Mutating a minibinder against EutQ, step by step

The target is the ethanolamine utilization protein EutQ.

Target sequence: MTGVTVTKPSYSAAEDRDFGPAKIEHRTAGTALSKLGTYFMVFQEDFYSDPWQLQYEESIFVIKGQLRIREGDKVTVGDPGDLVVLPKGVIVEYGGDIGTEVVLSITPVNWRDEI

Starting binder: GVSLASEKSLKKRADELAEILKNKDKVTFSESKIKKIFPKLKEKAKLYAELVKENDDSSNSYRTYAIKLEVNGKVQLIYNLRIKDGKPSLTSPV

In silico complex, binder last:
Amino acid sequence: MTGVTVTKPSYSAAEDRDFGPAKIEHRTAGTALSKLGTYFMVFQEDFYSDPWQLQYEESIFVIKGQLRIREGDKVTVGDPGDLVVLPKGVIVEYGGDIGTEVVLSITPVNWRDEI
Amino acid sequence: GVSLASEKSLKKRADELAEILKNKDKVTFSESKIKKIFPKLKEKAKLYAELVKENDDSSNSYRTYAIKLEVNGKVQLIYNLRIKDGKPSLTSPV
């Protein structure tokens, strides 16, 4: 239970979230981390998600493909190797080319409990 | 706060929530409904829905609402509720 651990990709149906064009896995679920949440996303469709207002701070590292984050009329593009940062409170739509893979981290992971 | 049990309770009531929201852009839910969805929440709260997207595309027509909880003057979006062809689903990226 202590020390450094490794989590493996699973993308199990029981733990997947329905999130617009993307499949997302909470890769740190069940680990000892209490503040940082890390998720992997794979874009499976070429449309934008519905608007979501962030209740937490978020960073997104682009592994492959192209990530597109839309704020109204503004689109921010992430190419492989880029880090896209989203402050708490922004209202965004998530998009990307089919096959785009990203690592998404948020803090705090228990953001729903903070109200 | 919000728990996994609360998500299950919202999912169980999704059809009822969709019916309440029919033809409405904003709804404040009753205290009895709040207690059913969040039975462990001790603080007085408001639960409400606000339309955030209406897509009128003939091939993809739907409405999506932000489900928001207010406790002690603080408001938090907890899930979106998407209603497509009368079929509701809860969504969130995390």
């Amino acid at each position: 239970m202590t020390g450094v651990t490794v989590t493996k990709p699973s993308y199990s149906a029981a733990e997947d979230r329905d999130f617009g064009p993307a499949k997302i896995e909470h890769r740190t679920a069940g680990t000892a981390l209490s503040k940082l949440g890390t998720y992997f996303m794979v874009f499976q469709e070429d449309f934008y998600s519905d608007p979501w207002q962030l209740q937490y701070e978020e960073s997104i590292f682009v592994i492959k493909g192209q990530l597109r984050i839309r704020e109204g009329d503004k689109v921010t593009v992430g190419d492989p190797g880029d880090l896209v940062v989203l402050p708490k409170g922004v209202i965004v739509e998530y998009g990307g080319d089919i096959g785009t893979e990203v690592v998404l981290s948020i803090t705090p992971v228990n953001w729903r409990d903070e109200i | 706060g919000v728990s996994l049990a609360s998500e299950k309770s919202l999912k169980k009531r999704a059809d009822e929530l969709a019916e309440i929201l029919k033809n409405k852009d904003k709804v404040t839910f009753s205290e009895s409904k709040i207690k059913k969805i969040f039975p462990k929440l001790k603080e007085k709260a408001k639960l409400y829905a606000e339309l955030v997207k209406e897509n009128d595309d003939s091939s993809n027509s739907y409405r999506t609402y932000a489900i928001k909880l207010e406790v002690n003057g603080k408001v938090q979006l907890i899930y979106n509720l998407r209603i497509k062809d009368g079929k509701p689903s809860l969504t969130s990226p995390v």

All structures and effects on binding described here are computed, and none has been observed in an experiment.

Step 1 is N80->I, which is predicted to impair binding. The binder's N80 sits on a strand, hydrogen bonds to the backbone of the target's P51 and rests against its W52. Isoleucine cannot make that bond and only grazes the area. The binder also loses hydrogen bonds from V2 to the target's R112 and from Y62 to its D50, so the amide probably helps seat the wider interface. The start remains the working design.

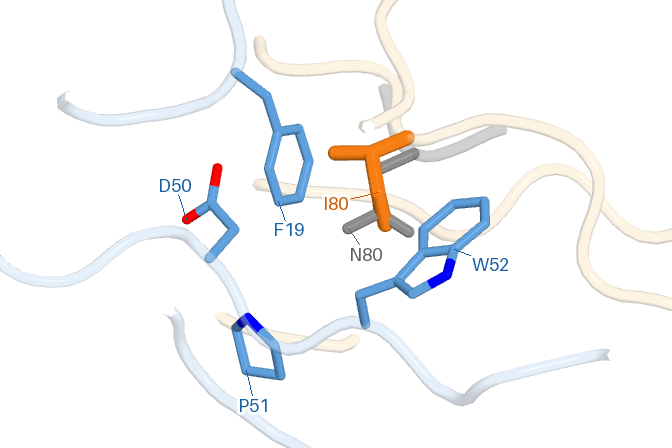
N80->I near the target's F19, D50, P51 and W52, with the old side chain gray, the new one orange and target residues blue. In every panel, a dashed line is a polar contact in that particular model; a bond that most other predictions lack is treated as absent in the text.

Step 2, K53->R, ranks lower and is dropped. Lysine on this binder strand lies against the target's P51. Arginine adds salt bridges to the target's D50 and E93 and a hydrogen bond to its S49 backbone, but also comes close to its R70. Repulsion between the two positive charges may offset the gains.

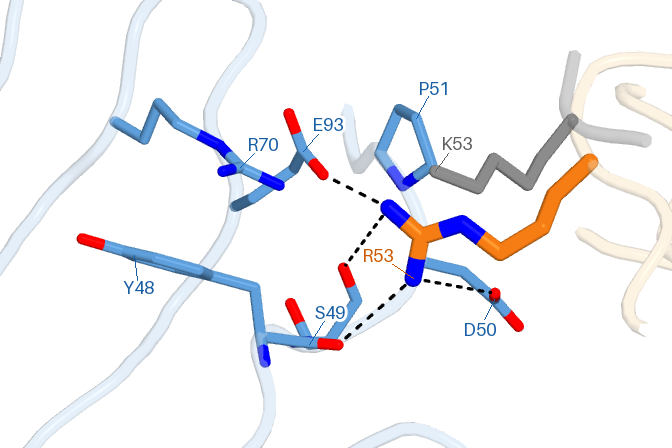
K53->R with the target's S49, D50, P51, R70 and E93.

Step 3 tries V94->Q, and predicted binding is about the same. The binder's C-terminal valine nestles among the target's Y39, Y56, I106 and W111. Glutamine keeps all but W111 and adds hydrogen bonds to the target's Y56, E58 and R17, while the binder's V2 lets go of the target's R112. Gains and losses seem to cancel, and valine stays.

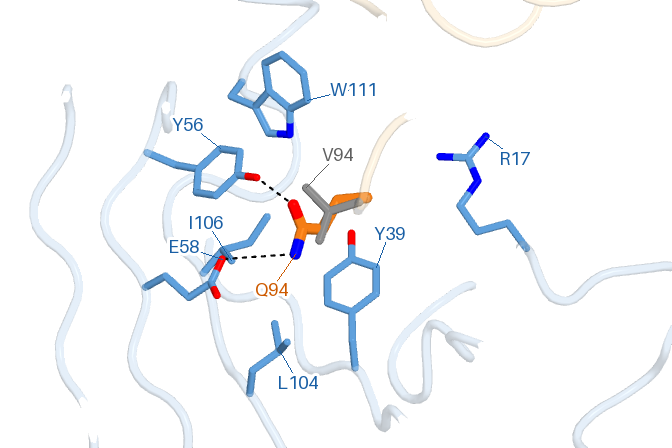
V94->Q among the target's R17, Y39, Y56, E58, I106 and W111.

In step 4, V94->S is predicted to bind worse. Serine hydrogen bonds to the target's Y56 and W111 but no longer packs against I106 or W111, and the binder's K53 leaves the target's P51. Since glutamine is tolerated, the likely problem is too little side chain to fill the pocket, more than polarity. Valine stays again.

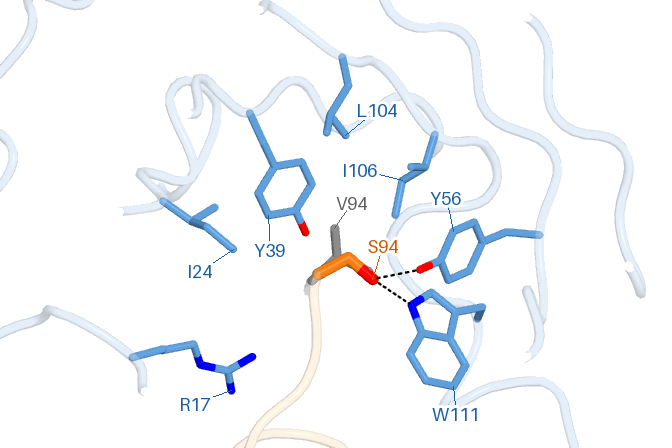
V94->S among the target's R17, Y39, Y56, I106 and W111.

With T64->M in step 5, the design ranks far lower. The binder's T64 lies on a strand against the target's D50 and hydrogen bonds to it. The variant cannot be placed reliably on the target, so its contacts are unknown. Plausibly, a long side chain with no hydroxyl is a poor partner for that carboxylate. Threonine is retained.

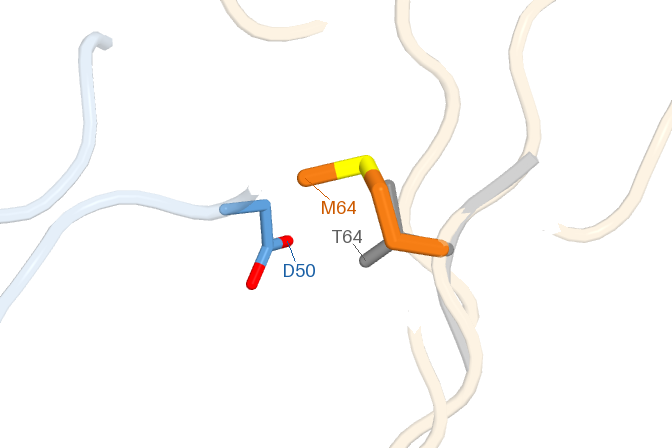
T64->M beside the target's D50, with the variant laid onto the earlier design's pose.

Step 6, V71->W, is predicted to improve binding. Old and new side chains both reach from a binder strand to I115, the target's last residue. The broad indole may cover that hydrophobic side chain more fully, although no new partner appears to confirm this. W71 enters the working design.

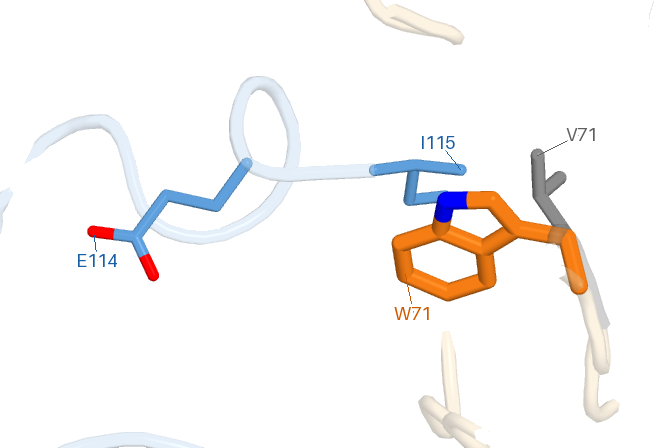
V71->W next to the target's E114 and I115.

Step 7 combines S3->R + Y79->W and ranks lower. In the binder's N-terminal loop, S3 only brushes the target's D113; arginine packs against it without forming a salt bridge. At strand position 79, either aromatic ring lies against the target's R112. These contacts do not explain the decline or show which mutation causes it, and neither is kept.

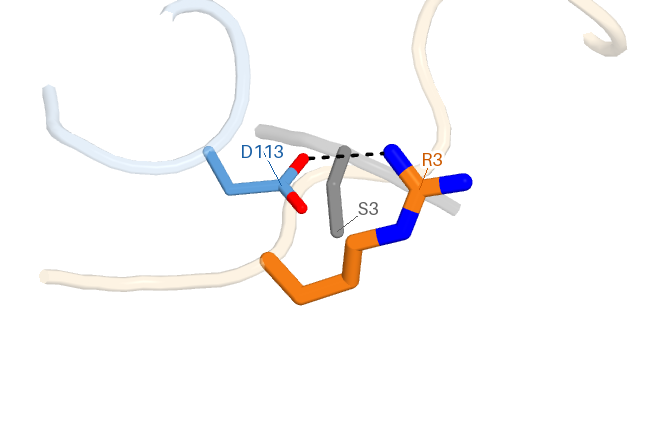
S3->R beside the target's D113.

Step 8 makes L77->I, and the design is predicted to bind much worse. The binder's L77 lies on a strand against the target's W52, Q53 and Q55, and its backbone hydrogen bonds to Q55. Isoleucine loses Q55 altogether, and the neighboring binder residue Q76 loses its bond to the target's W111 backbone. The two side chains are isomers, so shape, which may nudge the strand out of place, is the likely issue. Leucine stays.

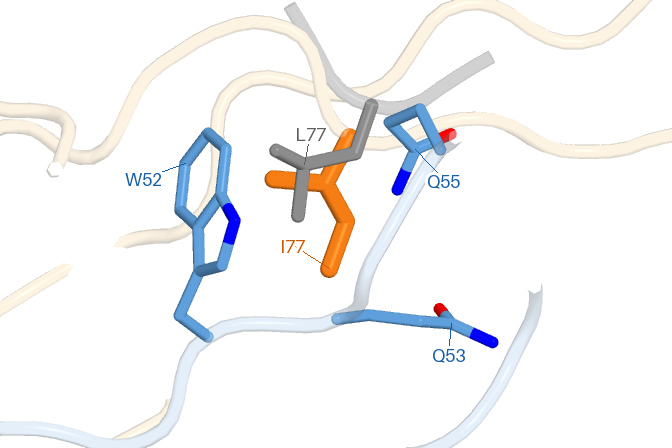
L77->I with the target's W52, Q53 and Q55.

L69->Q, in step 9, is predicted to impair binding. Both residues touch the target's I115 from a binder strand, but a polar amide is probably a poorer match for isoleucine. Other contacts rearrange too: the binder's K53 gains a salt bridge to the target's D50, while its Y62 and N80 lose their hydrogen bonds to D50 and P51. The mutation is discarded.

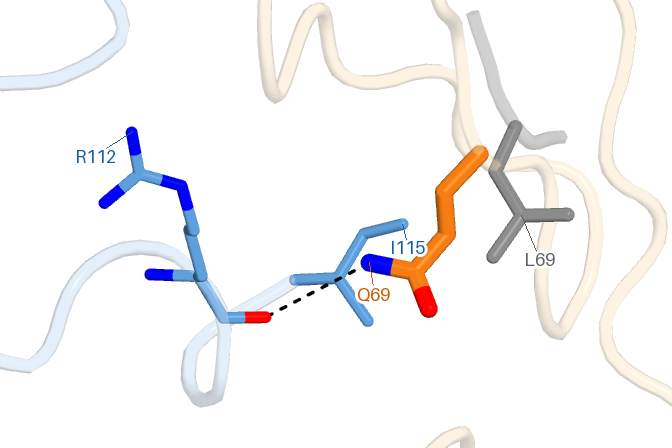
L69->Q near the target's R112 and I115.

Step 10 pairs T64->Y + P93->M, and the result ranks far lower. Tyrosine gives up threonine's hold on the target's D50. Methionine, in the binder's C-terminal loop, keeps proline's contacts with the target's F19 and W52 and also reaches the target's Y94. The binder shifts, gaining contacts with the target's E114 and I115 but losing the hydrogen bonds from its own Y62 to D50 and Q76 to W111. Step 5 makes position 64 a suspect, though the pair cannot be separated. Both are dropped.

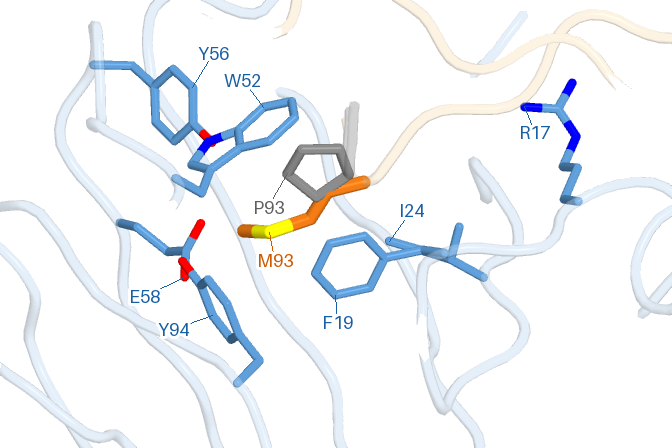
P93->M with the target's F19, W52 and Y94.

Step 11 is T91->Y, which is predicted to impair binding severely. In the working design, T91 sits on the binder's last strand against the target's F19. With tyrosine there is no dependable model of the complex. The ring may simply be too large for the space, and threonine stays.

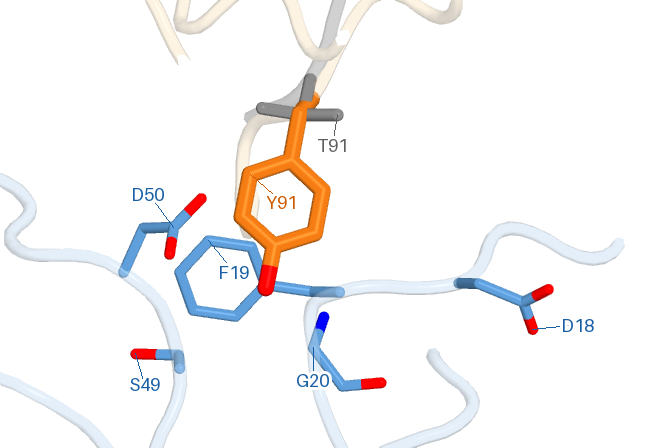
T91->Y near the target's D18, F19 and G20.

In step 12, W71->I + N80->I ranks much lower. The binder's I71 still touches the target's I115, and I80 touches its W52, but the hydrogen bond to the P51 backbone is gone. As in step 1, the binder's Y62 also loses the target's D50. N80->I is unfavorable alone and probably contributes here, while the share of I71 is unknown. The working design is unchanged.

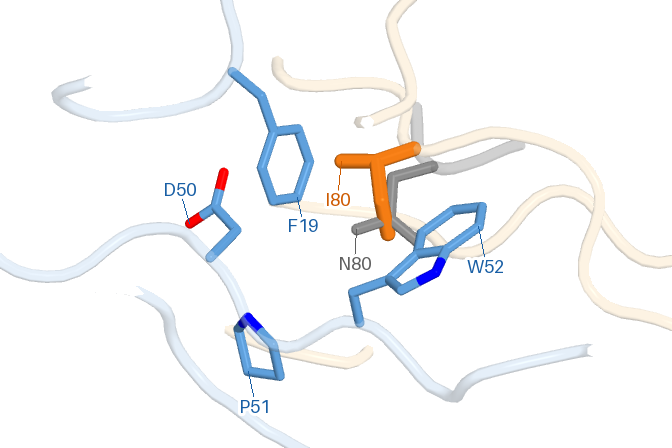
N80->I with the target's F19, D50, P51 and W52.

Step 13, L69->E + S92->P, is predicted to bind far worse, and no convincing placement emerges. The binder's L69 normally covers the target's I115, while S92, in the C-terminal loop, hydrogen bonds to the target's R17 and R112 and touches its W52. Glutamate would put a charge at a hydrophobic contact, and proline would remove a hydroxyl and constrain the backbone. Either could be responsible, and neither is carried forward.

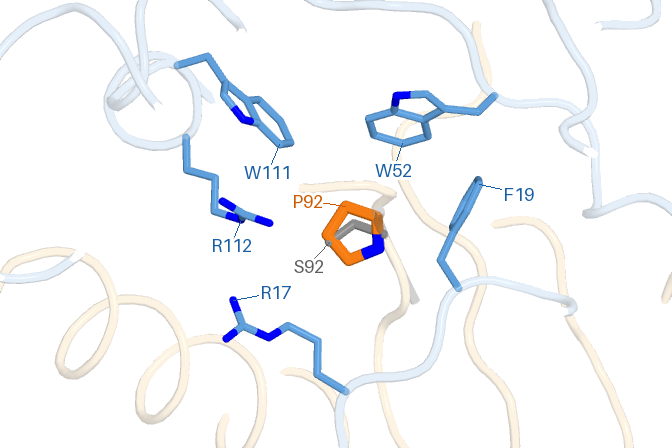
S92->P near the target's R17, W52 and R112.

For step 14 the mutations are Y62->W + V94->I, and the design ranks far lower, again with an uncertain placement. Tryptophan removes the hydroxyl that the binder's strand residue Y62 offers the target's D50. Isoleucine adds bulk to the pocket lined by the target's Y39, Y56, I106 and W111, although the longer glutamine fits there, so size alone is a doubtful explanation. Both are set aside.

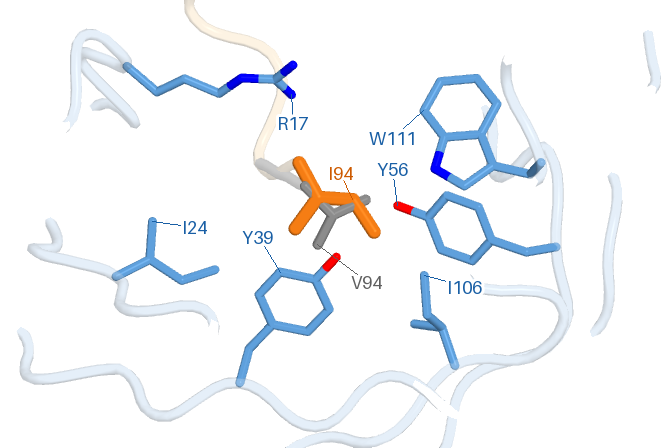
V94->I among the target's Y39, Y56, I106 and W111.

Step 15 brings Y62->A + Y79->H, which is predicted to impair binding. Alanine at binder position 62 has no lasting contact with the target, so its hydrogen bond to D50 disappears. Histidine keeps tyrosine's packing against the target's R112 and adds a hydrogen bond. The loss at D50 may outweigh that gain, but neither mutation is tested alone. Both tyrosines stay.

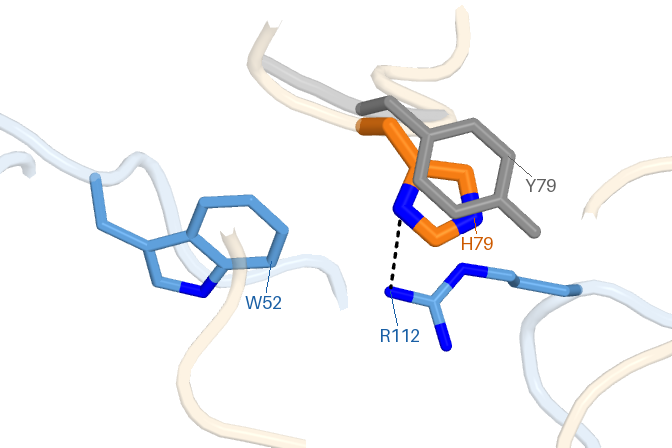
Y79->H with the target's W52 and R112.

With K53->R + R82->E in step 16, the design is predicted to bind much worse. The binder's K53, now resting on the target's D50, becomes an arginine that forms a salt bridge with it and reaches the target's F47 and Y48. The binder's R82 only skims D50 from a nearby strand, and glutamate makes no stable contact, perhaps because the acids repel. The binder moves, with Y62 and T64 losing their bonds to the target's D50 and L69 leaving its I115. The pair is dropped.

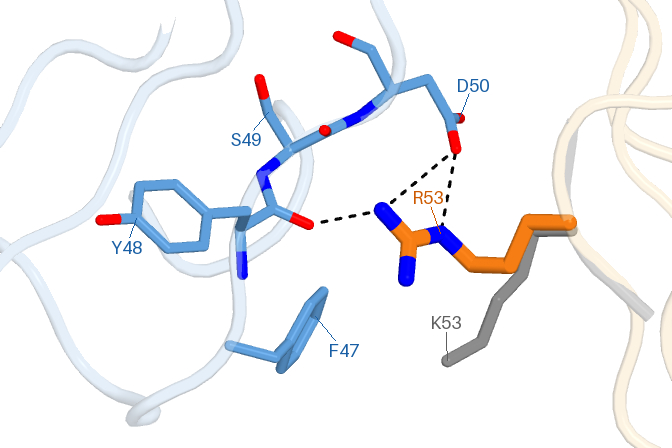
K53->R with the target's F47, Y48, S49 and D50, with the old binder laid onto the new pose.

Step 17, S6->D + L77->V, ranks higher. Position 6, in the binder's first helix, has no persistent target contact as either residue. V77 gives up the target's Q53 but keeps W52 and Q55, including the backbone hydrogen bond that isoleucine loses. Valine is also branched at its beta carbon, so branching alone cannot explain step 8. The contacts show why valine may be tolerated, but not why the pair gains. Both mutations join the working design.

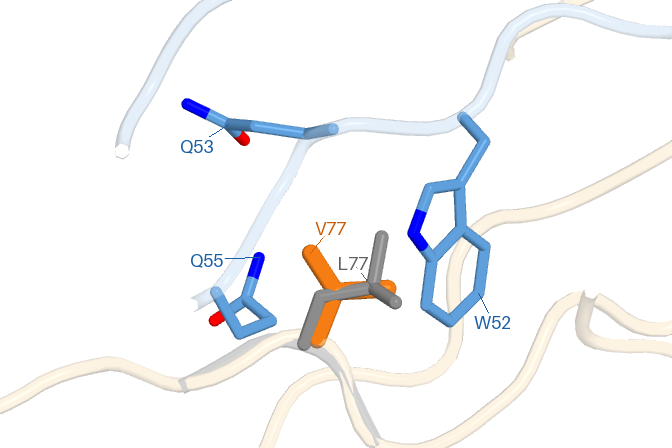
L77->V with the target's W52, Q53 and Q55.

In step 18, V77->A + P93->I is predicted to impair binding greatly. Alanine makes only glancing contacts and loses the bond to the target's Q55, while the binder's Q76 again loses its bond to the target's W111. Isoleucine keeps proline's partners, the target's F19 and W52, and adds the target's M41 and Y94. The pattern near position 77 resembles step 8, but losing proline's rigidity could matter too. Neither is kept.

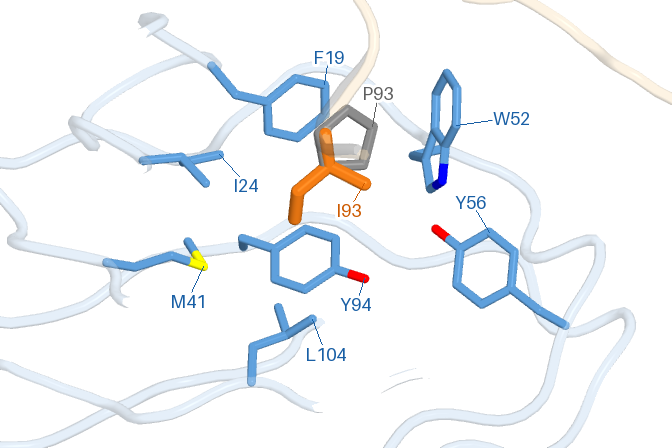
P93->I among the target's F19, M41, W52 and Y94.

Step 19 makes W71->V + T91->N, and the design is predicted to bind better. Binder position 71 returns to valine and still touches the target's I115. Asparagine trades threonine's packing on the target's F19 for a hydrogen bond to the backbone of its D18, and the binder's K53 regains contact with the target's D50. Since tryptophan outranks valine in step 6, N91 is the likelier source of the gain, though it is never tested alone. Both mutations are kept.

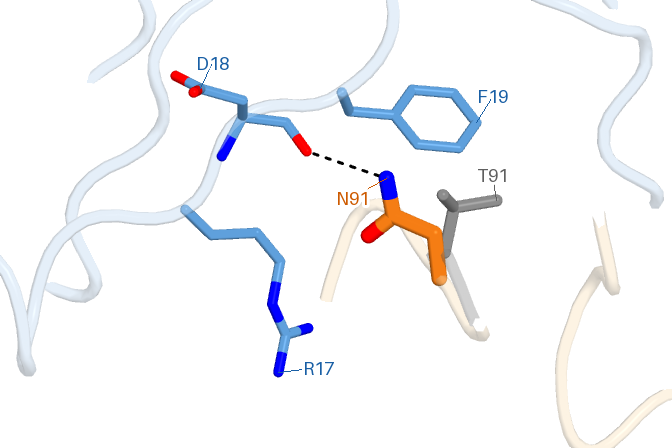
T91->N with the target's R17, D18 and F19.

This working design is the best overall. It differs from the start by S6->D + L77->V + T91->N, is predicted to bind far better, and has a confidently modelled interface.

Final binder: GVSLADEKSLKKRADELAEILKNKDKVTFSESKIKKIFPKLKEKAKLYAELVKENDDSSNSYRTYAIKLEVNGKVQVIYNLRIKDGKPSLNSPV

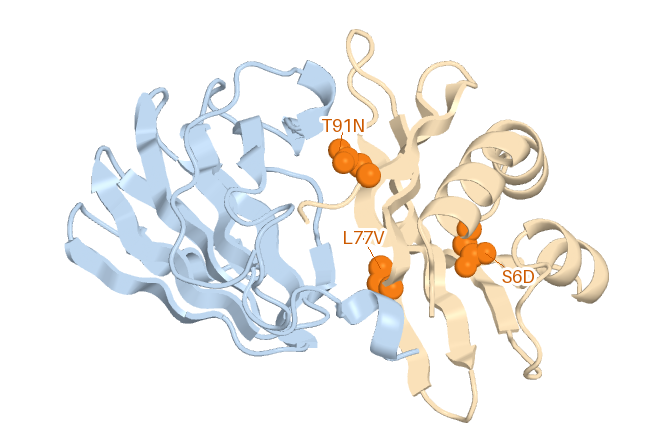
The whole final complex, with the target pale blue, the binder pale orange and side chains that differ from the start as orange spheres.

Around the target's D50 and P51, the predictions favor hydrogen bonding side chains on the binder: tyrosine at 62, threonine at 64 and asparagine at 80. Lysine is preferred to arginine at 53, and the binder's R82 forms a salt bridge to D50 in the final model. Along the target's W52, Q55, W111 and R112, they favor a closely seated binder strand, with Q76, valine or leucine at 77, the backbone of I78 and the ring of Y79. The target's I115 appears to suit hydrophobic partners, with leucine at binder position 69 and valine or tryptophan at 71.

At the binder's C-terminus, the favored arrangement is a modest polar residue at 91 reaching the target's D18 backbone, S92 bonding to the target's R17 and R112, and P93 against its F19 and W52. Valine or glutamine at 94 fills the pocket by the target's Y39, Y56 and I106.

The predictions argue against long or bulky residues at binder position 64, glutamine at 69, isoleucine at 77 or 80, tyrosine at 91 and serine at 94. Above all, they favor preserving the hydrogen bonds to the target's D50, P51, Q55 and W111, since variants that give these up rank lower even when they gain contacts elsewhere.